Design review of a minibinder against a Gemmiger metal-binding protein

The starting design was a helical minibinder of 72 residues, modelled against a metal-binding protein from Gemmiger, whose sequence here may represent a single domain. All structures and binding changes described below were computed, and none was observed in an experiment.

Target sequence: MDTRQRILAAAAGCGLFETGFVPMESLRFYPEVRAACESGRCGQYDRCWACPPAVGTLEECRVRVLGYDGMLLFSGRYGLDDPFDLEGMRAGLVAFKDAADRLDAATAFLPGRLILANEGCGRCAVCSWPAAPCRQPRALHHAIEGYGFMVHELAAAAGMAYMGGPNTVTYFGALLFHNTPGPA

Starting design: DIIDLVKFALLASGTEQRMIMFELAEILDNYTREEIEELLREVNKENYGVYSEEDIENMADQILAIRKKLKQ

Co-folded model of the target and the binder:
């Protein structure tokens, strides 16, 4: 079973909504997306190890990503009581981060893998950024938003639905991997 | 200003995109569905053009649903 078949088999048990491989040559890194993140509009900039500036400059993120052989985009989709159900959005995000953790565990056969999750980390009551190193570096997933991706473009490239109806929210993450069973 | 807000919505995803759609639902209160779709289409065209017509329709659906709920 080749690497991609093993990845799909691992992902099937994680409670994800959809998955799809993104061609690495299709990836684009948008300065405007990083600039929007740095504007502080999302509230997570400079707040945790998962977000800018902790994750590095856009160029550093680009070089990091392009060092991998493949990307699996993955999504979680969660129902909301109505369009204003902020608590439902929050609960969905927690469920999505739990699913990303399950995928991380299920893909342990991929040494050097990188998992991007959605939004800030949220694992610790108070993040050690910037005063000290991350307390849980193996569990840390960088936020996909900080890497300069237009996420709907990734979804299209992966053949995945970007959004559902108005009483849903969809969150996206990415698994970056090497094709071989493991670098030496 | 409306154009900038739409641009931010198109660049964003997840929670941030949805919160911007809340703002758009208030600002675009007087717009027809067709006007909302055309606005999204025009800004998409000027900003990489990566949203499909289906995505434009889905975004308009979300903005309209939020607007309808705001009026309740």
């Amino acid at each position: 079973m080749d690497t991609r078949q093993r990845i799909l088999a691992a992902a099937a048990g994680c409670g994800l909504f959809e998955t799809g491989f993104v061609p690495m040559e299709s990836l684009r890194f948008y300065p405007e997306v990083r600039a929007a993140c740095e504007s502080g509009r999302c509230g997570q900039y400079d707040r945790c190890w998962a977000c800018p500036p902790a994750v590095g400059t856009l160029e550093e993120c680009r070089v990091r990503v392009l060092g991998y052989d493949g990307m699996l985009l993955f999504s979680g989709r969660y129902g909301l009581d109505d369009p204003f159900d902020l608590e439902g959005m929050r609960a969905g995000l927690v469920a999505f981060k739990d699913a990303a953790d399950r995928l991380d565990a299920a893909t342990a056969f991929l040494p050097g893998r990188l998992i991007l999750a959605n939004e800030g980390c949220g694992r610790c009551a108070v993040c050690s950024w910037p005063a000290a190193p991350c307390r849980q570096p193996r569990a840390l997933h960088h936020a996909i938003e900080g890497y300069g991706f237009m996420v709907h473009e990734l979804a299209a490239a992966a053949g995945m639905a970007y959004m559902g109806g108005p009483n849903t929210v969809t969150y996206f993450g990415a698994l970056l991997f090497h094709n071989t069973p493991g670098p030496a | 200003d409306i154009i900038d807000l739409v641009k931010f919505a198109l660049l964003a995803s997840g929670t941030e995109q949805r919160m911007i759609m809340f703002e758009l639902a208030e600002i675009l209160d007087n717009y027809t569905r067709e006007e909302i779709e055309e606005l999204l289409r025009e800004v998409n065209k000027e900003n990489y053009g990566v949203y499909s017509e289906e995505d434009i329709e889905n975004m308009a659906d979300q903005i309209l649903a939020i607007r309808k709920k705001l009026k309740q």

The binder met the target with its first, second and fourth helices and two loops. On the first helix, Phe8 and Leu11 lay against the target's Glu32, Val33, Ala36 and Met150. On the second, Thr15 hydrogen-bonded to the target's Glu119 and Tyr171, Gln17 to its Tyr162, and Arg18 to its backbone, while Glu23 paired with its Arg41. The binder's loop residues Tyr48, Val50 and Tyr51 reached the surface around the target's Tyr30 and His152. The fourth helix ran past the target's Met163, Pro166 and Asp82 to Phe84.

Each mutant was built on, and compared with, the best design at that point, called the parent sequence.

Mutant 1. Isoleucine in place of the binder's Glu23 was predicted to give weaker binding than the parent sequence. The glutamate had formed a salt bridge with the target's Arg41, whereas isoleucine found no lasting partner. New contacts appeared elsewhere and others were lost, but the missing charge pair was the likeliest cause. Glu23 was kept.

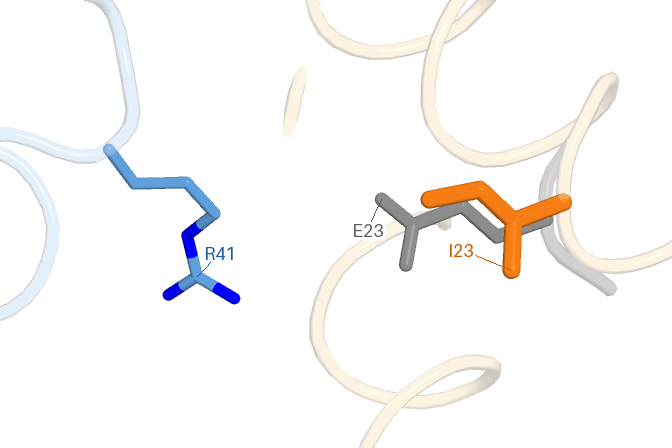
Isoleucine in place of Glu23 near the target's Arg41, with the old side chain gray, the new one orange and target residues blue. Only one of the repeated predictions is pictured each time, with dashes for its possible hydrogen bonds; only those that persist from model to model count as bonds in the text.

Mutant 2. With aspartate in place of Asn58, on the fourth helix, the binder was expected to bind more tightly. The asparagine had rested against the target's Met163. Aspartate, similar in size but charged, only grazed that residue, and the binder's Gln62 lost its contact with it too. These contacts did not explain the gain. Asp58 became part of the parent sequence.

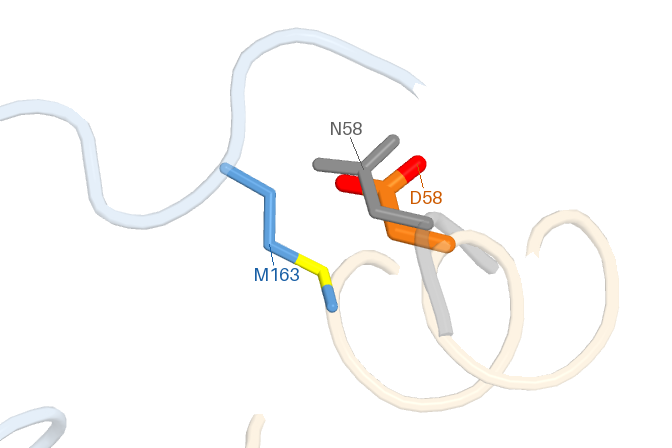
Aspartate in place of Asn58, with the target's Met163.

Mutant 3. Introducing leucine in place of Gln17 and glycine in place of Tyr51 brought a predicted decline in binding. Leucine lay against the target's Tyr162 and Met163 but could not supply the glutamine's hydrogen bond to Tyr162. Glycine removed the ring that had covered the target's His152. Either loss could have been responsible, and neither substitution was retained.

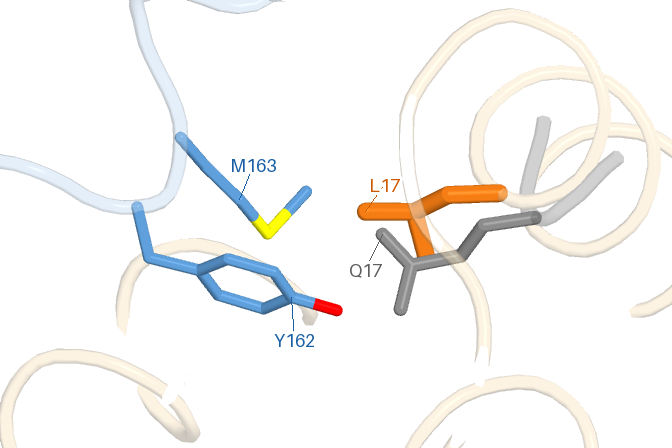
Leucine in place of Gln17, with the target's Tyr162 and Met163.

Mutant 4. Leucine in place of Ser13, in the loop before the second helix, was predicted to give far weaker binding. The serine had sat against the target's Val151, and leucine reached Glu145 as well. However, the binder's Gln17 lost its hydrogen bond to Tyr162, and its Arg18 lost the one to the backbone of Pro83. The larger side chain probably crowded the site and displaced these neighbours. Ser13 stayed.

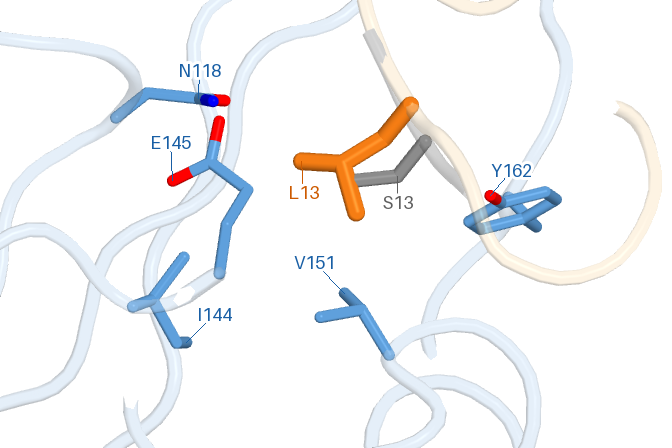
Leucine in place of Ser13, among target residues including Glu145, Val151 and Tyr162.

Mutant 5. With tyrosine in place of Met21, on the second helix, the binder was expected to bind much less tightly. The methionine had made no persistent contact with the target. The ring reached the target's Met163, and the binder's Glu16 gained a salt bridge to Arg41, but its Gln17 no longer lay against Tyr162. The added bulk may have disturbed a better interaction than those it created, and it was discarded.

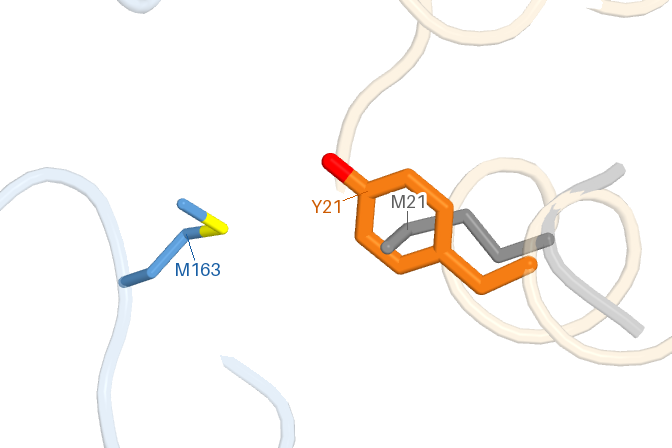
Tyrosine in place of Met21, with the target's Met163.

Mutant 6. Introducing methionine in place of Lys7 and arginine in place of Ser13 produced a large predicted decline in binding. Position 7 lost only a glancing contact with the target's Glu32. The arginine hydrogen-bonded to the target's Asn118, Tyr162 and Thr170 backbone and touched Glu145, Val151 and Phe172. Meanwhile, the bonds from the binder's Thr15 to Tyr171 and from its Gln17 to Tyr162 disappeared. The resemblance to mutant 4 suggested crowding at position 13, although the two substitutions were not separated. Both were dropped.

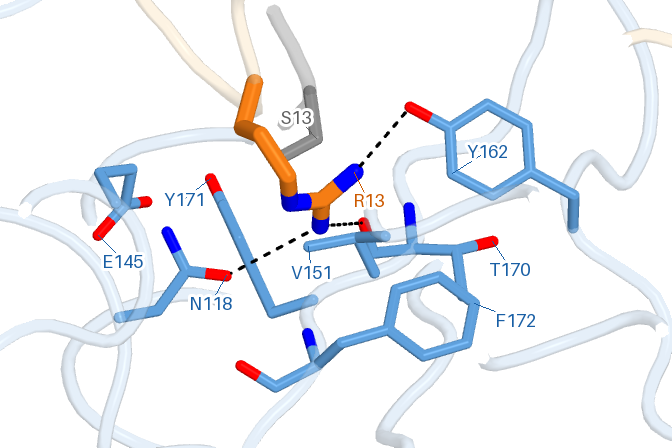
Arginine in place of Ser13, among target residues including Asn118, Glu145, Val151, Tyr162, Thr170 and Phe172.

Mutant 7. Phenylalanine in place of Met19, on the second helix, was predicted to give binding on par with the parent sequence. In the parent, methionine only brushed the target's Leu86, and the ring made fuller contact. Some nonpolar contacts were added nearby, but the binder's Thr15 lost its hydrogen bond to Tyr171. The gains and the loss may have cancelled, and Met19 remained.

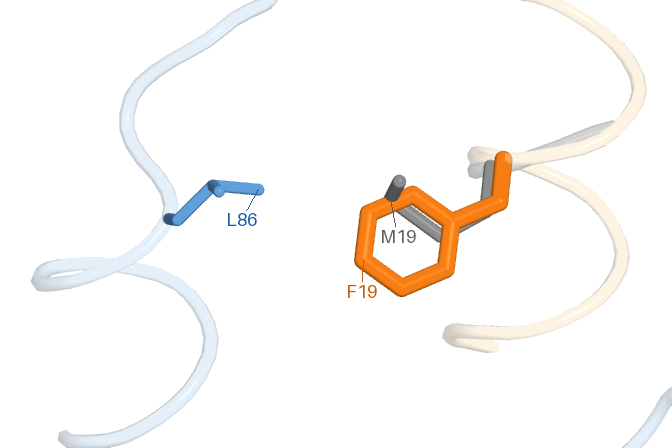
Phenylalanine in place of Met19, with the target's Leu86.

Mutant 8. With lysine in place of Asp55, on the fourth helix, the binder was expected to bind far less tightly. The aspartate had lain against the target's His152 and hydrogen-bonded to it. Lysine did neither and only skimmed Met163, while the binder's Gln17 lost its packing with Tyr162. A long, positively charged side chain seemed a poor fit here, and it was not adopted.

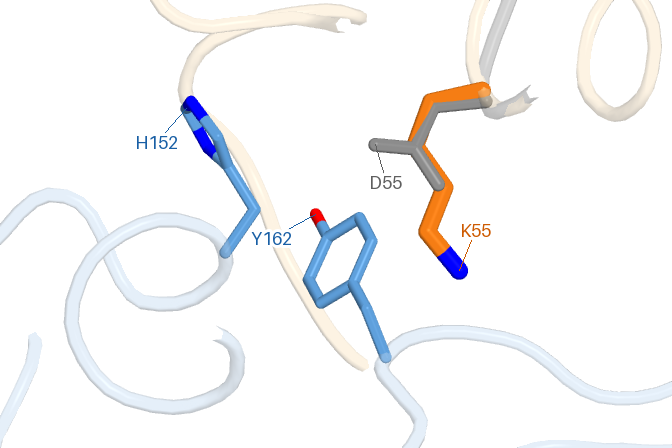
Lysine in place of Asp55, with the target's His152 and Tyr162.

Mutant 9. Introducing tyrosine in place of Arg18 led to a steep predicted decline in binding. The arginine had crossed the target's Met89 and hydrogen-bonded to the backbone of Pro83, Pro166 and Thr168. Tyrosine fitted against Leu80, Pro83 and Met89, but of those bonds it kept only the one to Pro83. A rigid ring with one hydroxyl presumably could not replace a guanidinium group, which can donate to several backbone carbonyls at once. Arg18 was kept.

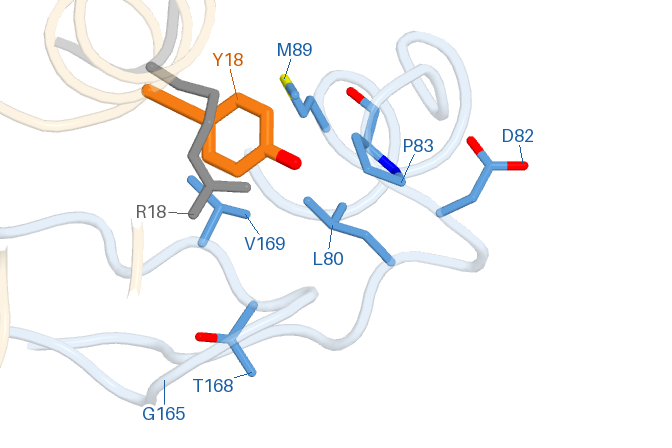
Tyrosine in place of Arg18, among target residues including Leu80, Pro83, Met89 and Thr168.

Mutant 10. Glutamate in place of Asp55 was predicted to give weaker binding than the parent sequence. It preserved the charge and the hydrogen bond to the target's His152, and added contact with Met163. As with lysine, though, the binder's Gln17 no longer rested against Tyr162. This suggested that even one extra methylene was too much, and the parent was unchanged.

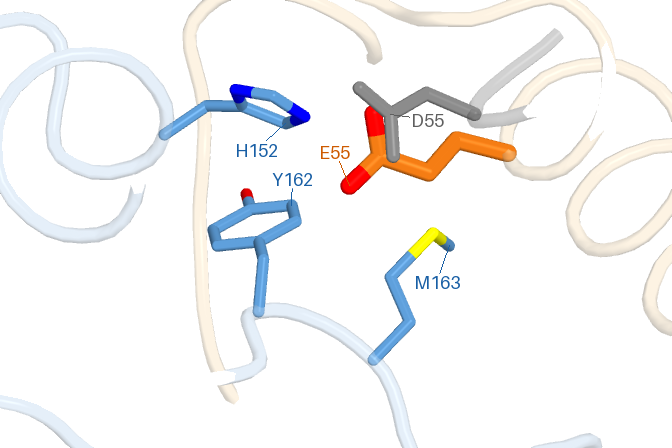
Glutamate in place of Asp55, with the target's His152, Tyr162 and Met163.

Mutant 11. With threonine in place of Arg18, the binder was expected to bind less tightly. Threonine still touched the target's Met89 but made none of the arginine's backbone hydrogen bonds, presumably being too short. The penalty was smaller than for tyrosine, which hinted that the ring had carried an additional cost in fit. Arginine again stayed.

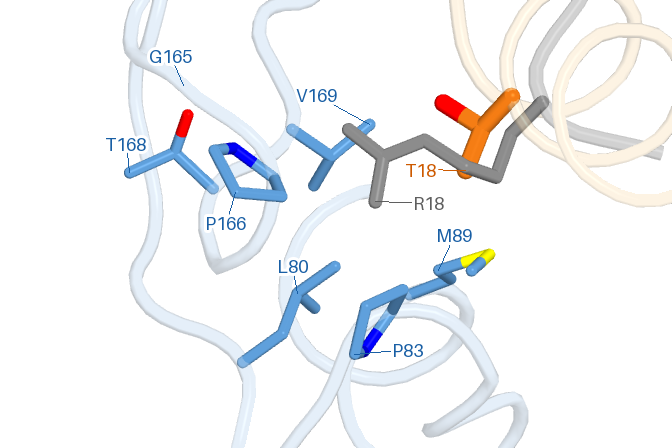
Threonine in place of Arg18, among target residues including Pro83, Met89, Pro166 and Thr168.

Mutant 12. Introducing lysine in place of Met21 and isoleucine in place of Met59 gave a predicted decline in binding. Lysine came just within reach of the target's Met163, and isoleucine lay against that residue as Met59 had. The contacts offered no clear explanation, and the loss could not be assigned to either substitution. Both methionines were retained.

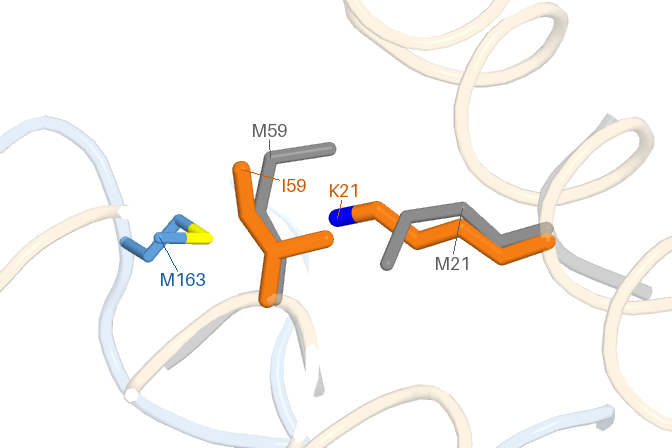
Isoleucine in place of Met59 and lysine in place of Met21, with the target's Met163.

Mutant 13. Lysine in place of Met59, on the fourth helix, was predicted to give much weaker binding. The methionine had nestled against the target's Met163, whereas lysine only grazed Met163 and Tyr162. The binder's Gln17 also lost both its hydrogen bond and its packing with Tyr162. A charge at this largely nonpolar spot probably unsettled the surrounding contacts. Met59 stayed.

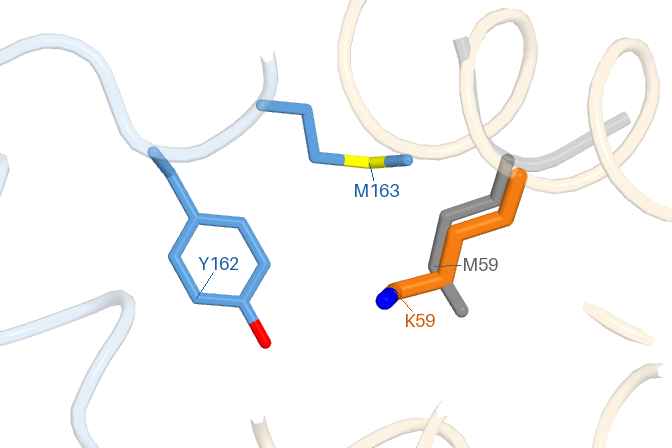
Lysine in place of Met59, with the target's Tyr162 and Met163.

Mutant 14. With asparagine in place of Asp55, the binder was expected to bind more tightly. Asparagine gave up the hydrogen bond to the target's His152 and touched His152 and Tyr162 only lightly, while the binder's Gln62 regained contact with Met163. Unlike lysine and glutamate, it left Gln17 in place against Tyr162. Keeping the short length while shedding the charge may have suited the site better than the bond to His152 had. Asn55 joined Asp58 in the parent sequence.

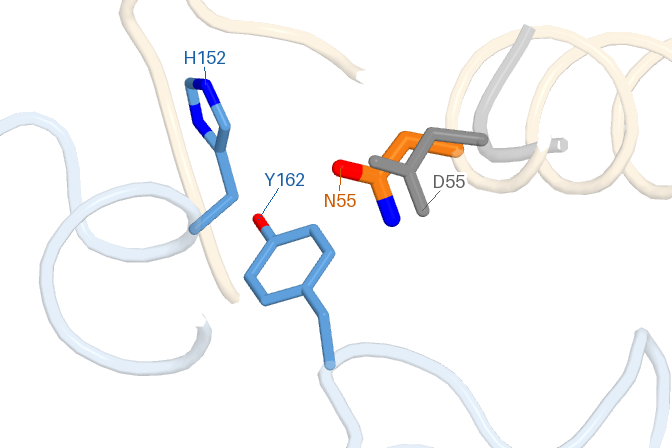
Asparagine in place of Asp55, with the target's His152 and Tyr162.

Mutant 15. Introducing lysine in place of Phe22 and leucine in place of Asp58 yielded a predicted improvement in binding. Lysine lay against the target's Phe84, as the ring had, and leucine took over the contact with Met163. The binder's Asn55 and Met59 settled against Tyr162 and Met163 respectively, while its Gln62 left Met163. Leucine was a plausible partner for methionine, but aspartate had also helped at this position, and neither substitution was tested alone. Both entered the parent sequence.

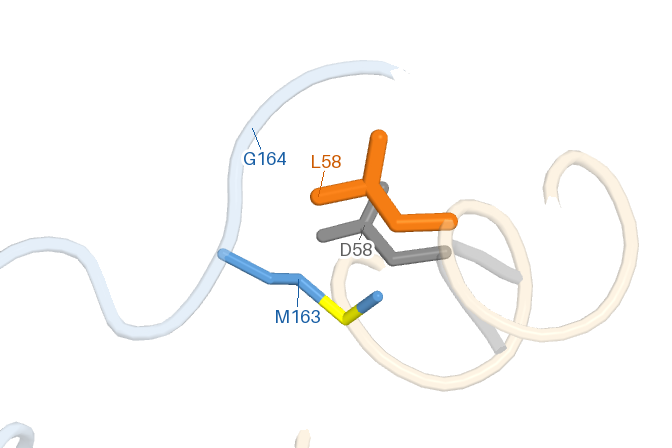
Leucine in place of Asp58, with the target's Met163 and Gly164.

Mutant 16. Methionine in place of Arg18, with tyrosine in place of Glu23, was predicted to give far weaker binding. Methionine kept the contact with the target's Met89 but lost the backbone hydrogen bonds. Tyrosine gave up the salt bridge to Arg41 and found nothing durable in return. Earlier mutants suggested that both losses were costly, though their shares here were unknown. Neither substitution was carried forward.

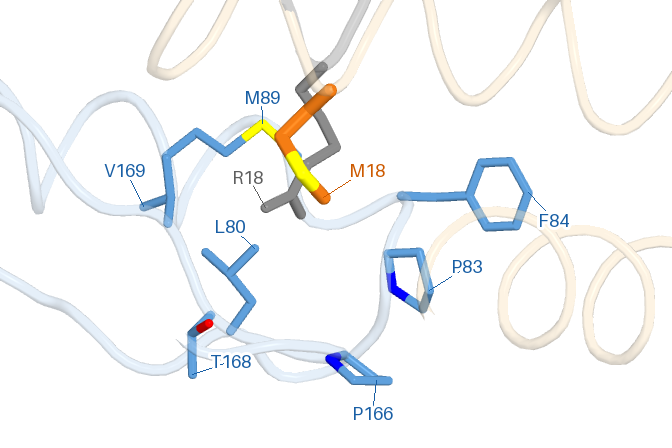
Methionine in place of Arg18, among target residues including Pro83, Met89, Pro166 and Thr168.

Mutant 17. With tyrosine in place of Lys7 and leucine in place of Asn55, the binder was expected to bind much less tightly. Tyrosine made fuller contact with the target's Glu32, and leucine extended its reach from Tyr162 to His152 and Met163. However, the binder's Leu11 came away from Val33, and its Gln17 lost its packing with Tyr162. Either bulkier side chain could have displaced a useful neighbour, and both were rejected.

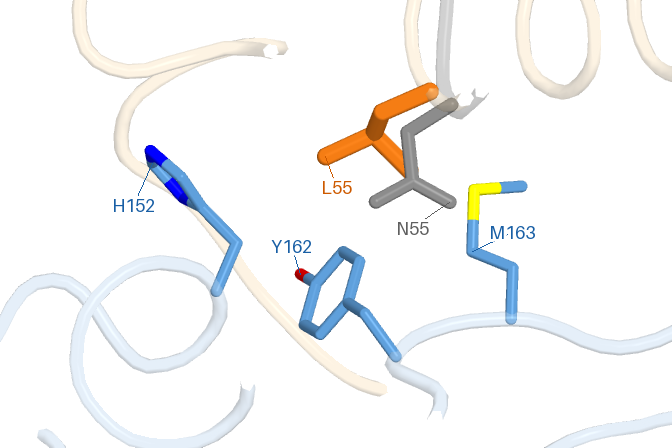
Leucine in place of Asn55, with the target's His152, Tyr162 and Met163.

The best design overall was mutant 15, with lysine in place of Phe22, asparagine in place of Asp55 and leucine in place of the original Asn58. It was predicted to bind far better than the starting design, and its interface was modelled with confidence.

Final design: DIIDLVKFALLASGTEQRMIMKELAEILDNYTREEIEELLREVNKENYGVYSEENIELMADQILAIRKKLKQ

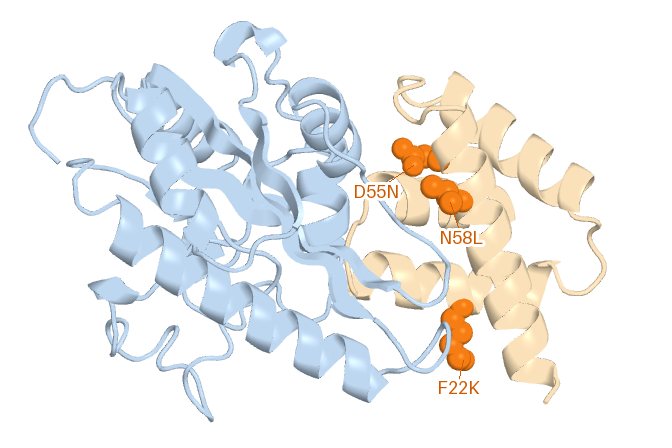
The whole final complex, with the target pale blue, the binder pale orange and the side chains that differ from the start shown as orange spheres.

For this target, the predictions favored preserving the polar contacts of the binder's second helix. That meant arginine at position 18 for the target backbone at Pro83, Pro166 and Thr168, and glutamate at 23 for Arg41. It also meant Gln17 against the target's Tyr162, since every mutant that eroded this contact was predicted to bind worse. The binder's Thr15, Phe8, Leu11 and Tyr48 remained in the interface but were never varied.

Around the target's Tyr162 and Met163, the predictions favored a short, neutral, polar side chain at binder position 55 and methionine at 59. Leucine at 58 and lysine at 22 were supported only as a pair, and position 19 accepted either methionine or phenylalanine. The predictions argued against large side chains at 13, tyrosine at 21, longer charged residues at 55 and lysine at 59. Extra contacts were generally not worth having when they came at the expense of the existing hydrogen bonds or the fit against Tyr162.